The target was the antitoxin PezA: MTQGERVREVRKALGLTLEKFGDKIGMKKNSVSQIENGKNNVTDANIKAICREFNVDYIWLTTGDGEMFVDSDDDFIEKIDRIMAGESDIRKNAIKALVNASTEDIEALERLIDLYLQAKNEKD

The starting binder was a nanobody (VHH), numbered sequentially along its chain: QLQLVESGGGLVQAGGSLRLSCTASGSTKRMGWFRQGPGKEREFVAYIVVRSGKTFYADSVKGRFTISRDNAKNTLYLQMNSLKSEDTAVYYCAAQRRGPDGDLVWGKGTRVTVSS

Predicted structure:
């Protein structure tokens, strides 16, 4: 199975059209079709975007060995690592706050979120 | 700055066994072994997901090779049993470091020669 064929298998597993898949990784549907069909190479930028956006295992995408998707716990940790290595202070501080928060603080946040959702979705 | 140091290669008769080791100098999220035989392209052998311990093998080595890792020593192992002449290659340790980069870091390799 080629790398392009594996890209197609990712899209099929997620139930996405060429257009919706491409939108997530900044590609037009024709460009997605061309890499899936082997008309164009799967570039390093394509590989990194697919792994990042769809939680695809880099080793599997590049070699075909292993599992298509990263385990859900590993995916969560990798997202945290990416945030802490990035430039968004608000995201970094949110993570630090949650790590240091008490159970009481988390329960208060939960209550506030519920009130927000009630207000947002209120029709009557 | 992640460094990988392999050891354990050598000459062994067909049907014999070898154990390769690879020590990593820093945190990794995947570690594995690749090999390159004479006149061939580098090929996948096995890898392990560091956090979960899940292992994956190339079809050509399933049932003969076992990948494992000692977290305390930050050391990856490849136990190679029932060796065949087609297993003759330079074996490379490879790892993905933790963080935003997805690329593999490679060791210098250790030679395994299987004689008949």
């Amino acid at each position: 199975m080629t790398q392009g064929e594996r890209v197609r298998e990712v899209r099929k597993a997620l139930g996405l059209t060429l257009e919706k898949f491409g939108d997530k990784i900044g590609m037009k549907k024709n460009s997605v079709s061309q890499i899936e069909n082997g008309k164009n190479n799967v570039t390093d930028a394509n590989i990194k975007a697919i792994c990042r956006e769809f939680n695809v295992d880099y080793i599997w995408l590049t070699t075909g060995d292993g599992e298509m998707f990263v385990d859900s716990d590993d995916d969560f940790i990798e997202k945290i690592d990416r945030i802490m290595a990035g430039e968004s202070d608000i995201r970094k501080n949110a993570i630090k706050a949650l790590v240091n928060a008490s159970t009481e603080d988390i329960e208060a946040l939960e209550r506030l979120i519920d009130l927000y959702l009630q207000a947002k979705n209120e029709k009557d | 700055q992640l460094q990988l140091v392999e050891s354990g290669g050598g000459l062994v008769q067909a049907g014999g066994s070898l154990r390769l080791s690879c020590t990593a100098s820093g945190s990794t999220k995947r570690m594995g072994w690749f090999r390159q035989g004479p006149g061939k392209e580098r090929e996948f052998v096995a890898y392990i997901v560091v956090r979960s311990g899940k292992t994956f093998y190339a079809d050509s080595v399933k049932g003969r090779f076992t990948i494992s890792r000692d977290n305390a020593k930050n050391t990856l192992y490849l136990q190679m049993n029932s060796l065949k002449s087609e297993d003759t290659a330079v074996y490379y340790c490879a790892a993905q470091r933790r963080g935003p980069d997805g690329d593999l870091v490679w060791g210098k390799g250790t030679r395994v020669t299987v004689s008949s």

All structures and binding effects described here were inferred by computation, not measured.

The first variant carried Gly99Pro, replacing a binder glycine that only grazed the target's Asp81. In silico, its affinity was on par with that of the starting design, which remained the parent sequence, the best so far and the basis for further replacements. The variant could not be placed reliably on the target, so no contacts explained the result.

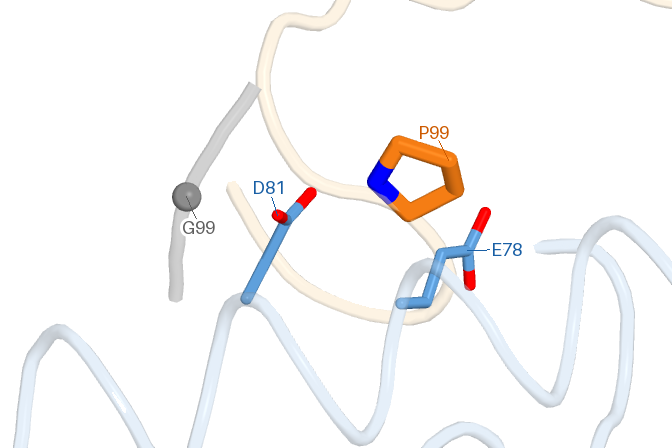
Gly99Pro laid onto the earlier design's pose near target Glu78 and Asp81, with the old side chain gray, the new one orange and target residues blue. Here and below, any dashes link polar atoms that lie close in one sampled model; the text counts only contacts that most of the models share.

Arg30Ser replaced an arginine that formed salt bridges with the target's Asp57 and Glu78. Predicted binding was worse than that of the parent sequence. No dependable pose emerged, but a short, neutral serine probably could not stand in for a long cation between these carboxylates.

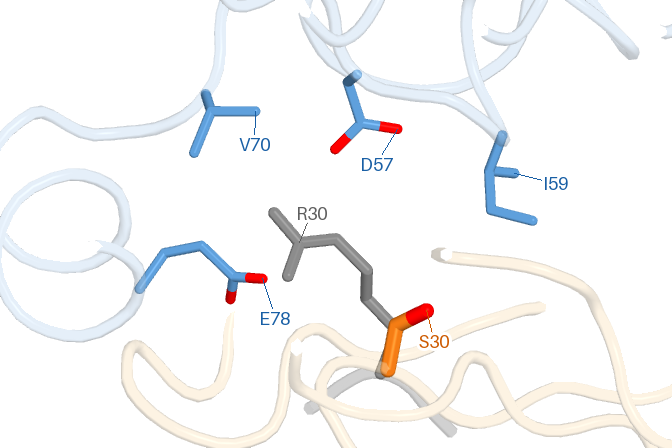
Arg30Ser, with target Asp57, Ile59, Val70 and Glu78.

Gln96Tyr put an aromatic ring where a glutamine had lightly touched the target's Tyr58. The change seemed to hurt modelled binding. The tyrosine's contacts were uncertain, although the site may have had too little room for it.

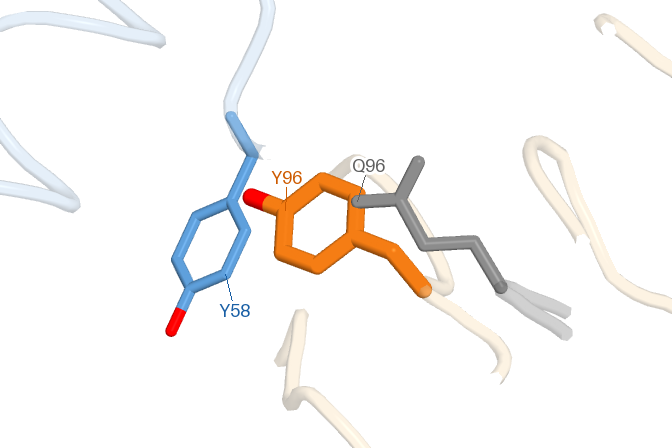
Gln96Tyr, with target Tyr58.

Val49Ile lengthened a side chain that just reached the target's Asp74. The variant's computed affinity declined relative to the parent sequence. Its placement was unresolved, leaving the cost of so conservative a replacement unexplained.

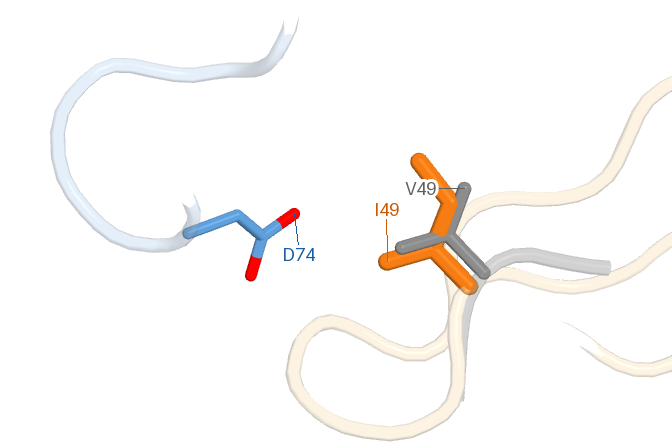
Val49Ile, with target Asp74.

Gln96Arg exchanged the glutamine at the edge of the target's Tyr58 for a positively charged residue. Binding was predicted to be weaker than that of the parent sequence. Again there was no trustworthy pose. Arginine and tyrosine are both larger than glutamine, so crowding could have accounted for both results.

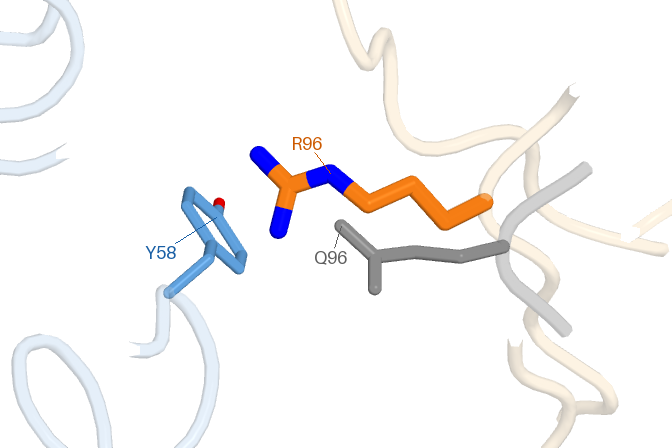
Gln96Arg, with target Tyr58.

Asp103Arg reversed the charge of an aspartate that formed a salt bridge with the target's Lys48 while lying near the like-charged Asp44. The replacement appeared to harm predicted binding. The arginine's contacts could not be established, but turning attraction to Lys48 into repulsion plausibly outweighed any relief near Asp44.

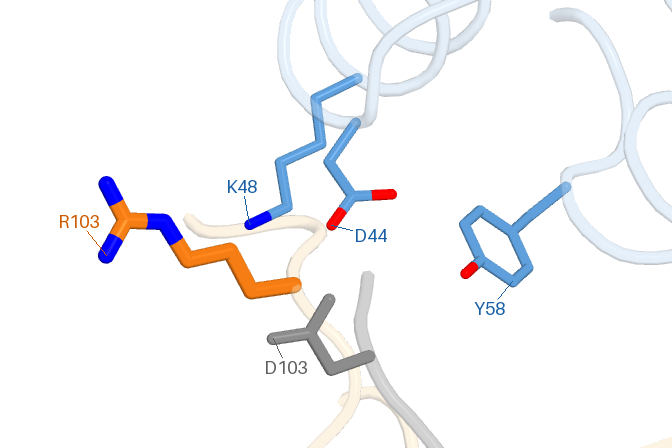
Asp103Arg, with target Asp44, Lys48 and Tyr58.

Tyr47Leu replaced a tyrosine that hydrogen-bonded to the target's Asp57 and rested against Ile59 and Gly66. In silico, affinity fell below that of the parent sequence. The model settled on no convincing pose, though branched leucine may have fitted poorly in a space suited to a flat ring.

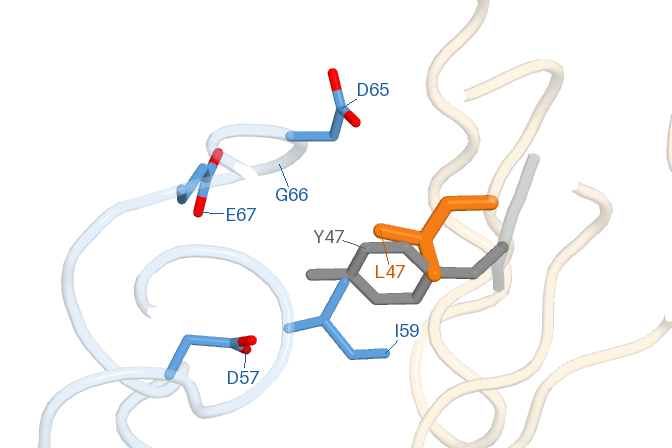
Tyr47Leu, with target Asp57, Ile59 and Gly66.

Lys29Tyr replaced a lysine that lay against the target's Glu78 without forming a salt bridge. Predicted binding was better than that of the parent sequence, and this variant became the new parent. Tyr29 also lay against Glu78, but the pose shifted. Binder Arg51 gained a salt bridge to target Asp81, binder Phe56 met target Asp65, and the backbones of binder Pro100 and target Tyr58 formed a hydrogen bond. The binder's Arg30, Tyr47 and Phe56 lost their links to the target's Glu78, Asp57 and Glu67, respectively. The benefit may have come from this reseating as much as from the ring's own contact.

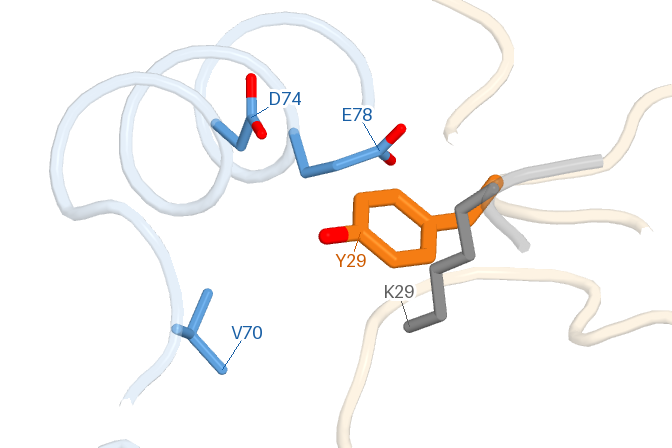
Lys29Tyr, with target Val70, Asp74 and Glu78.

Phe56Tyr added a hydroxyl to a ring that covered the target's loop residues Asp65 and Gly66. The change seemed to do nothing for modelled binding and was not kept. Tyr56 stayed on Gly66 and hydrogen-bonded to target Glu67, while binder Lys54 moved its salt bridge from Glu67 to target Asp71. These exchanges probably cancelled out.

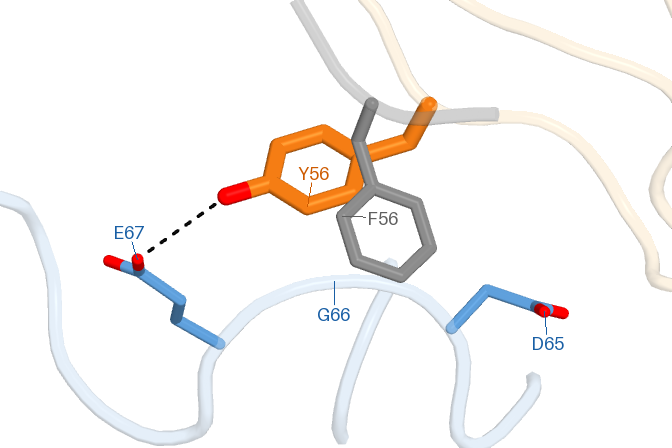
Phe56Tyr, with target Asp65, Gly66 and Glu67.

Pro100Asn replaced a proline that leaned on the target's Val70 and shared a backbone hydrogen bond with Tyr58. Computed affinity improved over the parent sequence, and the replacement was carried forward with Tyr29. Asn100 hydrogen-bonded to the backbone of target Val56 and Tyr58 and fitted against Asp57 and Val70. Elsewhere, the binder's Ser52 bonded to target Asp74, its Gln96 met target Tyr58, its Lys54 switched from target Glu67 to Asp71, and its Asp101 left target Cys51. An amide can both donate and accept hydrogen bonds, which likely suited this accessible target backbone better than a proline ring did.

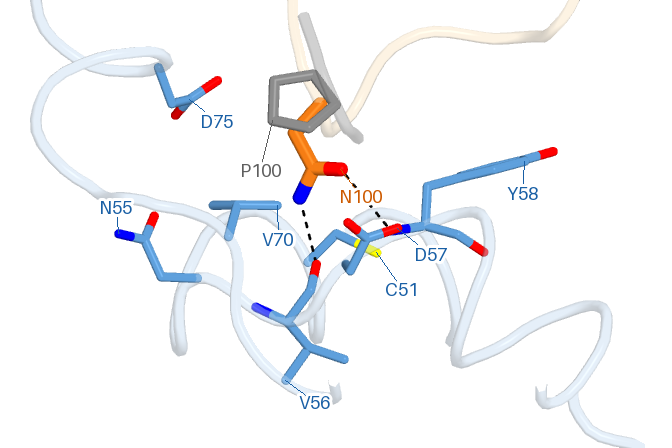
Pro100Asn, with target Val56, Asp57, Tyr58 and Val70.

Asp101Tyr replaced an aspartate that sat against the target's Arg52 and formed a salt bridge with it. Binding was expected to be worse than that of the parent sequence. Tyr101 lay against target Glu78 instead. Among other rearrangements, binder Arg98 took over target Asp81 from binder Arg51, and binder Ser52 lost its hydrogen bond. The new packing apparently did not repay the loss of the charge pair with Arg52.

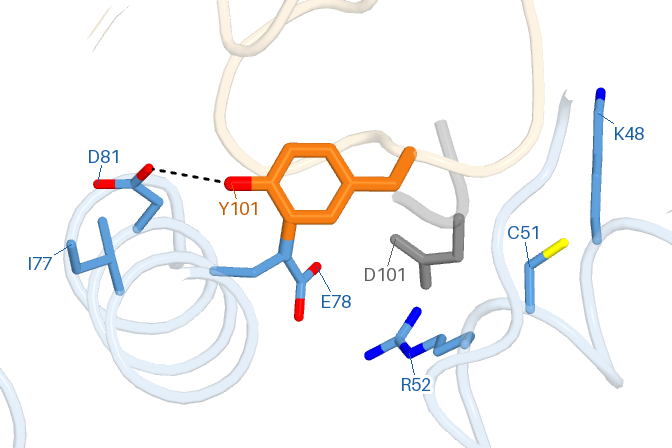
Asp101Tyr, with target Lys48, Arg52, Glu78 and Asp81.

Phe56Tyr was tried on the parent sequence containing Asn100, where the phenylalanine still covered the target's Asp65 and Gly66. The change appeared to make no difference to predicted binding, and Phe56 stayed. The tyrosine preserved that packing and added a hydrogen bond to the Gly66 backbone, perhaps worth little more than the bonds to water it displaced.

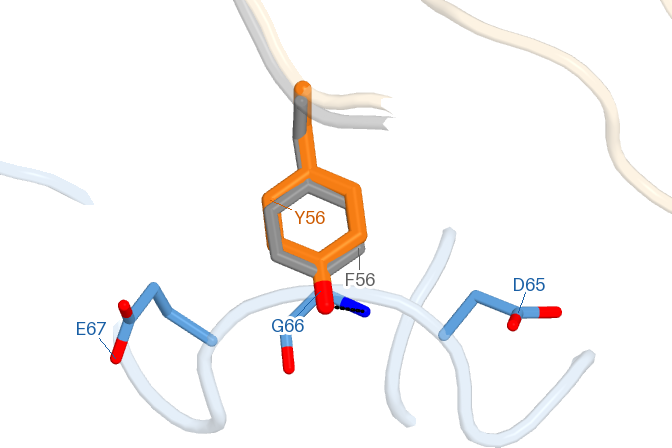
Phe56Tyr, with target Asp65, Gly66 and Glu67.

Tyr47His replaced a tyrosine that, in the current parent's model, touched the target's Ile59 and once more hydrogen-bonded to Asp57. In silico, affinity was level with that of the parent sequence, which was retained. His47 made no persistent target contact, so the tyrosine's contacts seemed dispensable here. Histidine may have preserved a flat shape that leucine lacked, although the two were tried on different parents.

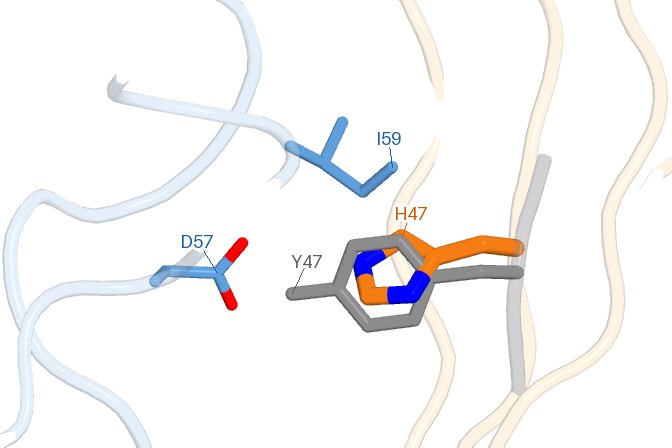
Tyr47His, with target Asp57 and Ile59.

Ser52Leu replaced a serine that hydrogen-bonded to the target's Asp74. Modelled binding was poorer than that of the parent sequence. Leu52 pressed against target Asp73, Asp74 and Ile77. Covering carboxylates with hydrocarbon while removing a hydrogen bond probably cost more than the contact with Ile77 returned.

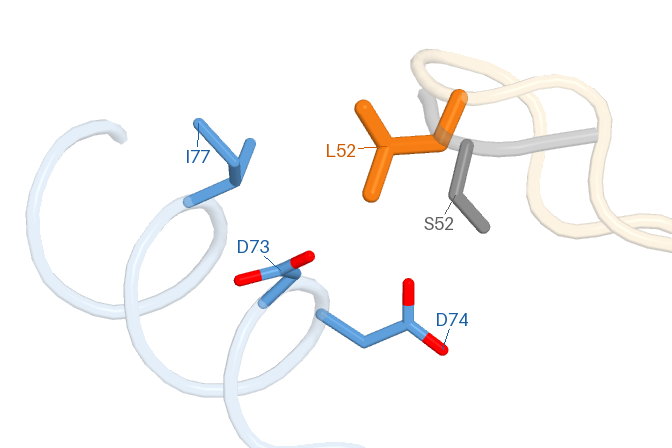
Ser52Leu, with target Asp73, Asp74 and Ile77.

Gly99Pro was made on the parent sequence carrying Tyr29 and Asn100, where the glycine only brushed the target's Glu78 and Arg82. The change seemed to help predicted binding and was kept. Pro99 nestled against target Val70 and Glu78. Binder Tyr29 moved from Glu78 to target Asp74, lying against it and hydrogen-bonding to it, and binder Asp103 packed against target Lys48. The binder's Ser52 lost its bond to Asp74, and its Gln96 eased off target Tyr58. Proline likely filled space and stiffened the loop. Its earlier neutral result suggested that it needed Asn100, Tyr29 or both in order to help.

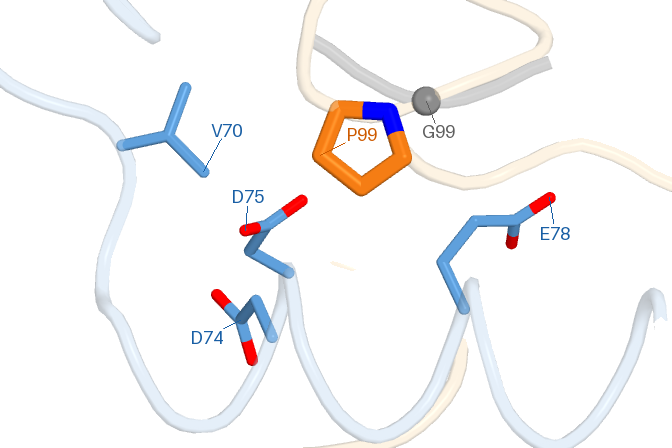
Gly99Pro, with target Val70, Asp74, Asp75 and Glu78.

Arg97Gln removed the charge from a binder residue that had no lasting contact with the target. Computed affinity was on par with that of the parent sequence, and Arg97 was retained. The glutamine found no steady partner either, consistent with a position contributing little to the interface. Binder Lys54 lost its salt bridge to target Asp71 at no evident cost.

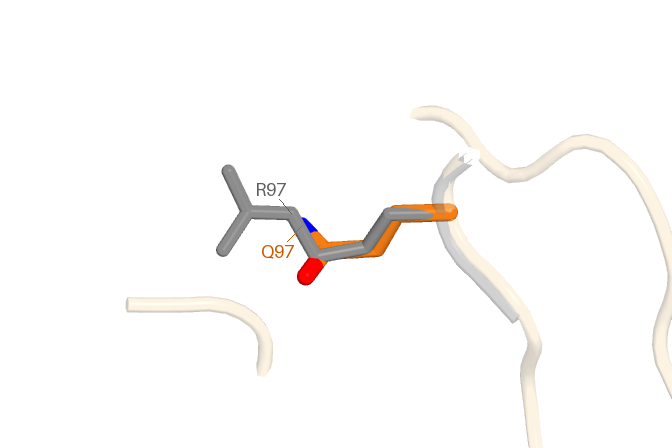
Arg97Gln, with no target residue close enough to be drawn.

The best design overall combined Lys29Tyr, Gly99Pro and Pro100Asn, had a confidently modelled interface, and was predicted to bind far better than the start: QLQLVESGGGLVQAGGSLRLSCTASGSTYRMGWFRQGPGKEREFVAYIVVRSGKTFYADSVKGRFTISRDNAKNTLYLQMNSLKSEDTAVYYCAAQRRPNDGDLVWGKGTRVTVSS

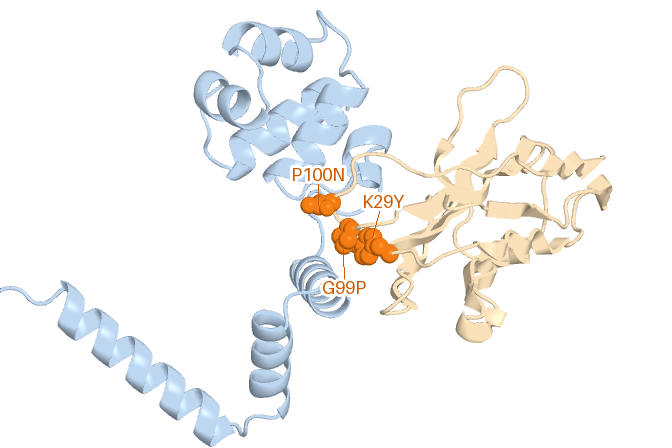
The whole final complex, with the target pale blue, the binder pale orange and the side chains that differ from the start as orange spheres.

The predictions favored a binder whose charges matched this largely acidic surface locally. In the final model, binder Arg30, Arg51 and Lys54 paired with target Asp57, Asp81 and Asp71, respectively, while binder Asp103 answered the basic Lys48. Aromatic and hydrophobic side chains supplied the packing: binder Phe34, Phe44 and Tyr47 around target Ile59, binder Phe56 over target Asp65 and Gly66, and binder Leu104 against target Tyr58. The ranking also favored tyrosine at binder position 29, asparagine at 100 and, with those present, proline at 99. Asn100 and Asp101 were not among the final model's steady contacts, so their precise roles were less certain.

On the binder, the predictions argued against trading Arg30 for a small neutral residue, giving up the acids at 101 and 103, enlarging Val49 or Gln96, and placing leucine at 47 or 52. An extra hydroxyl at 56, histidine at 47 and glutamine at 97 were tolerated but brought no predicted gain.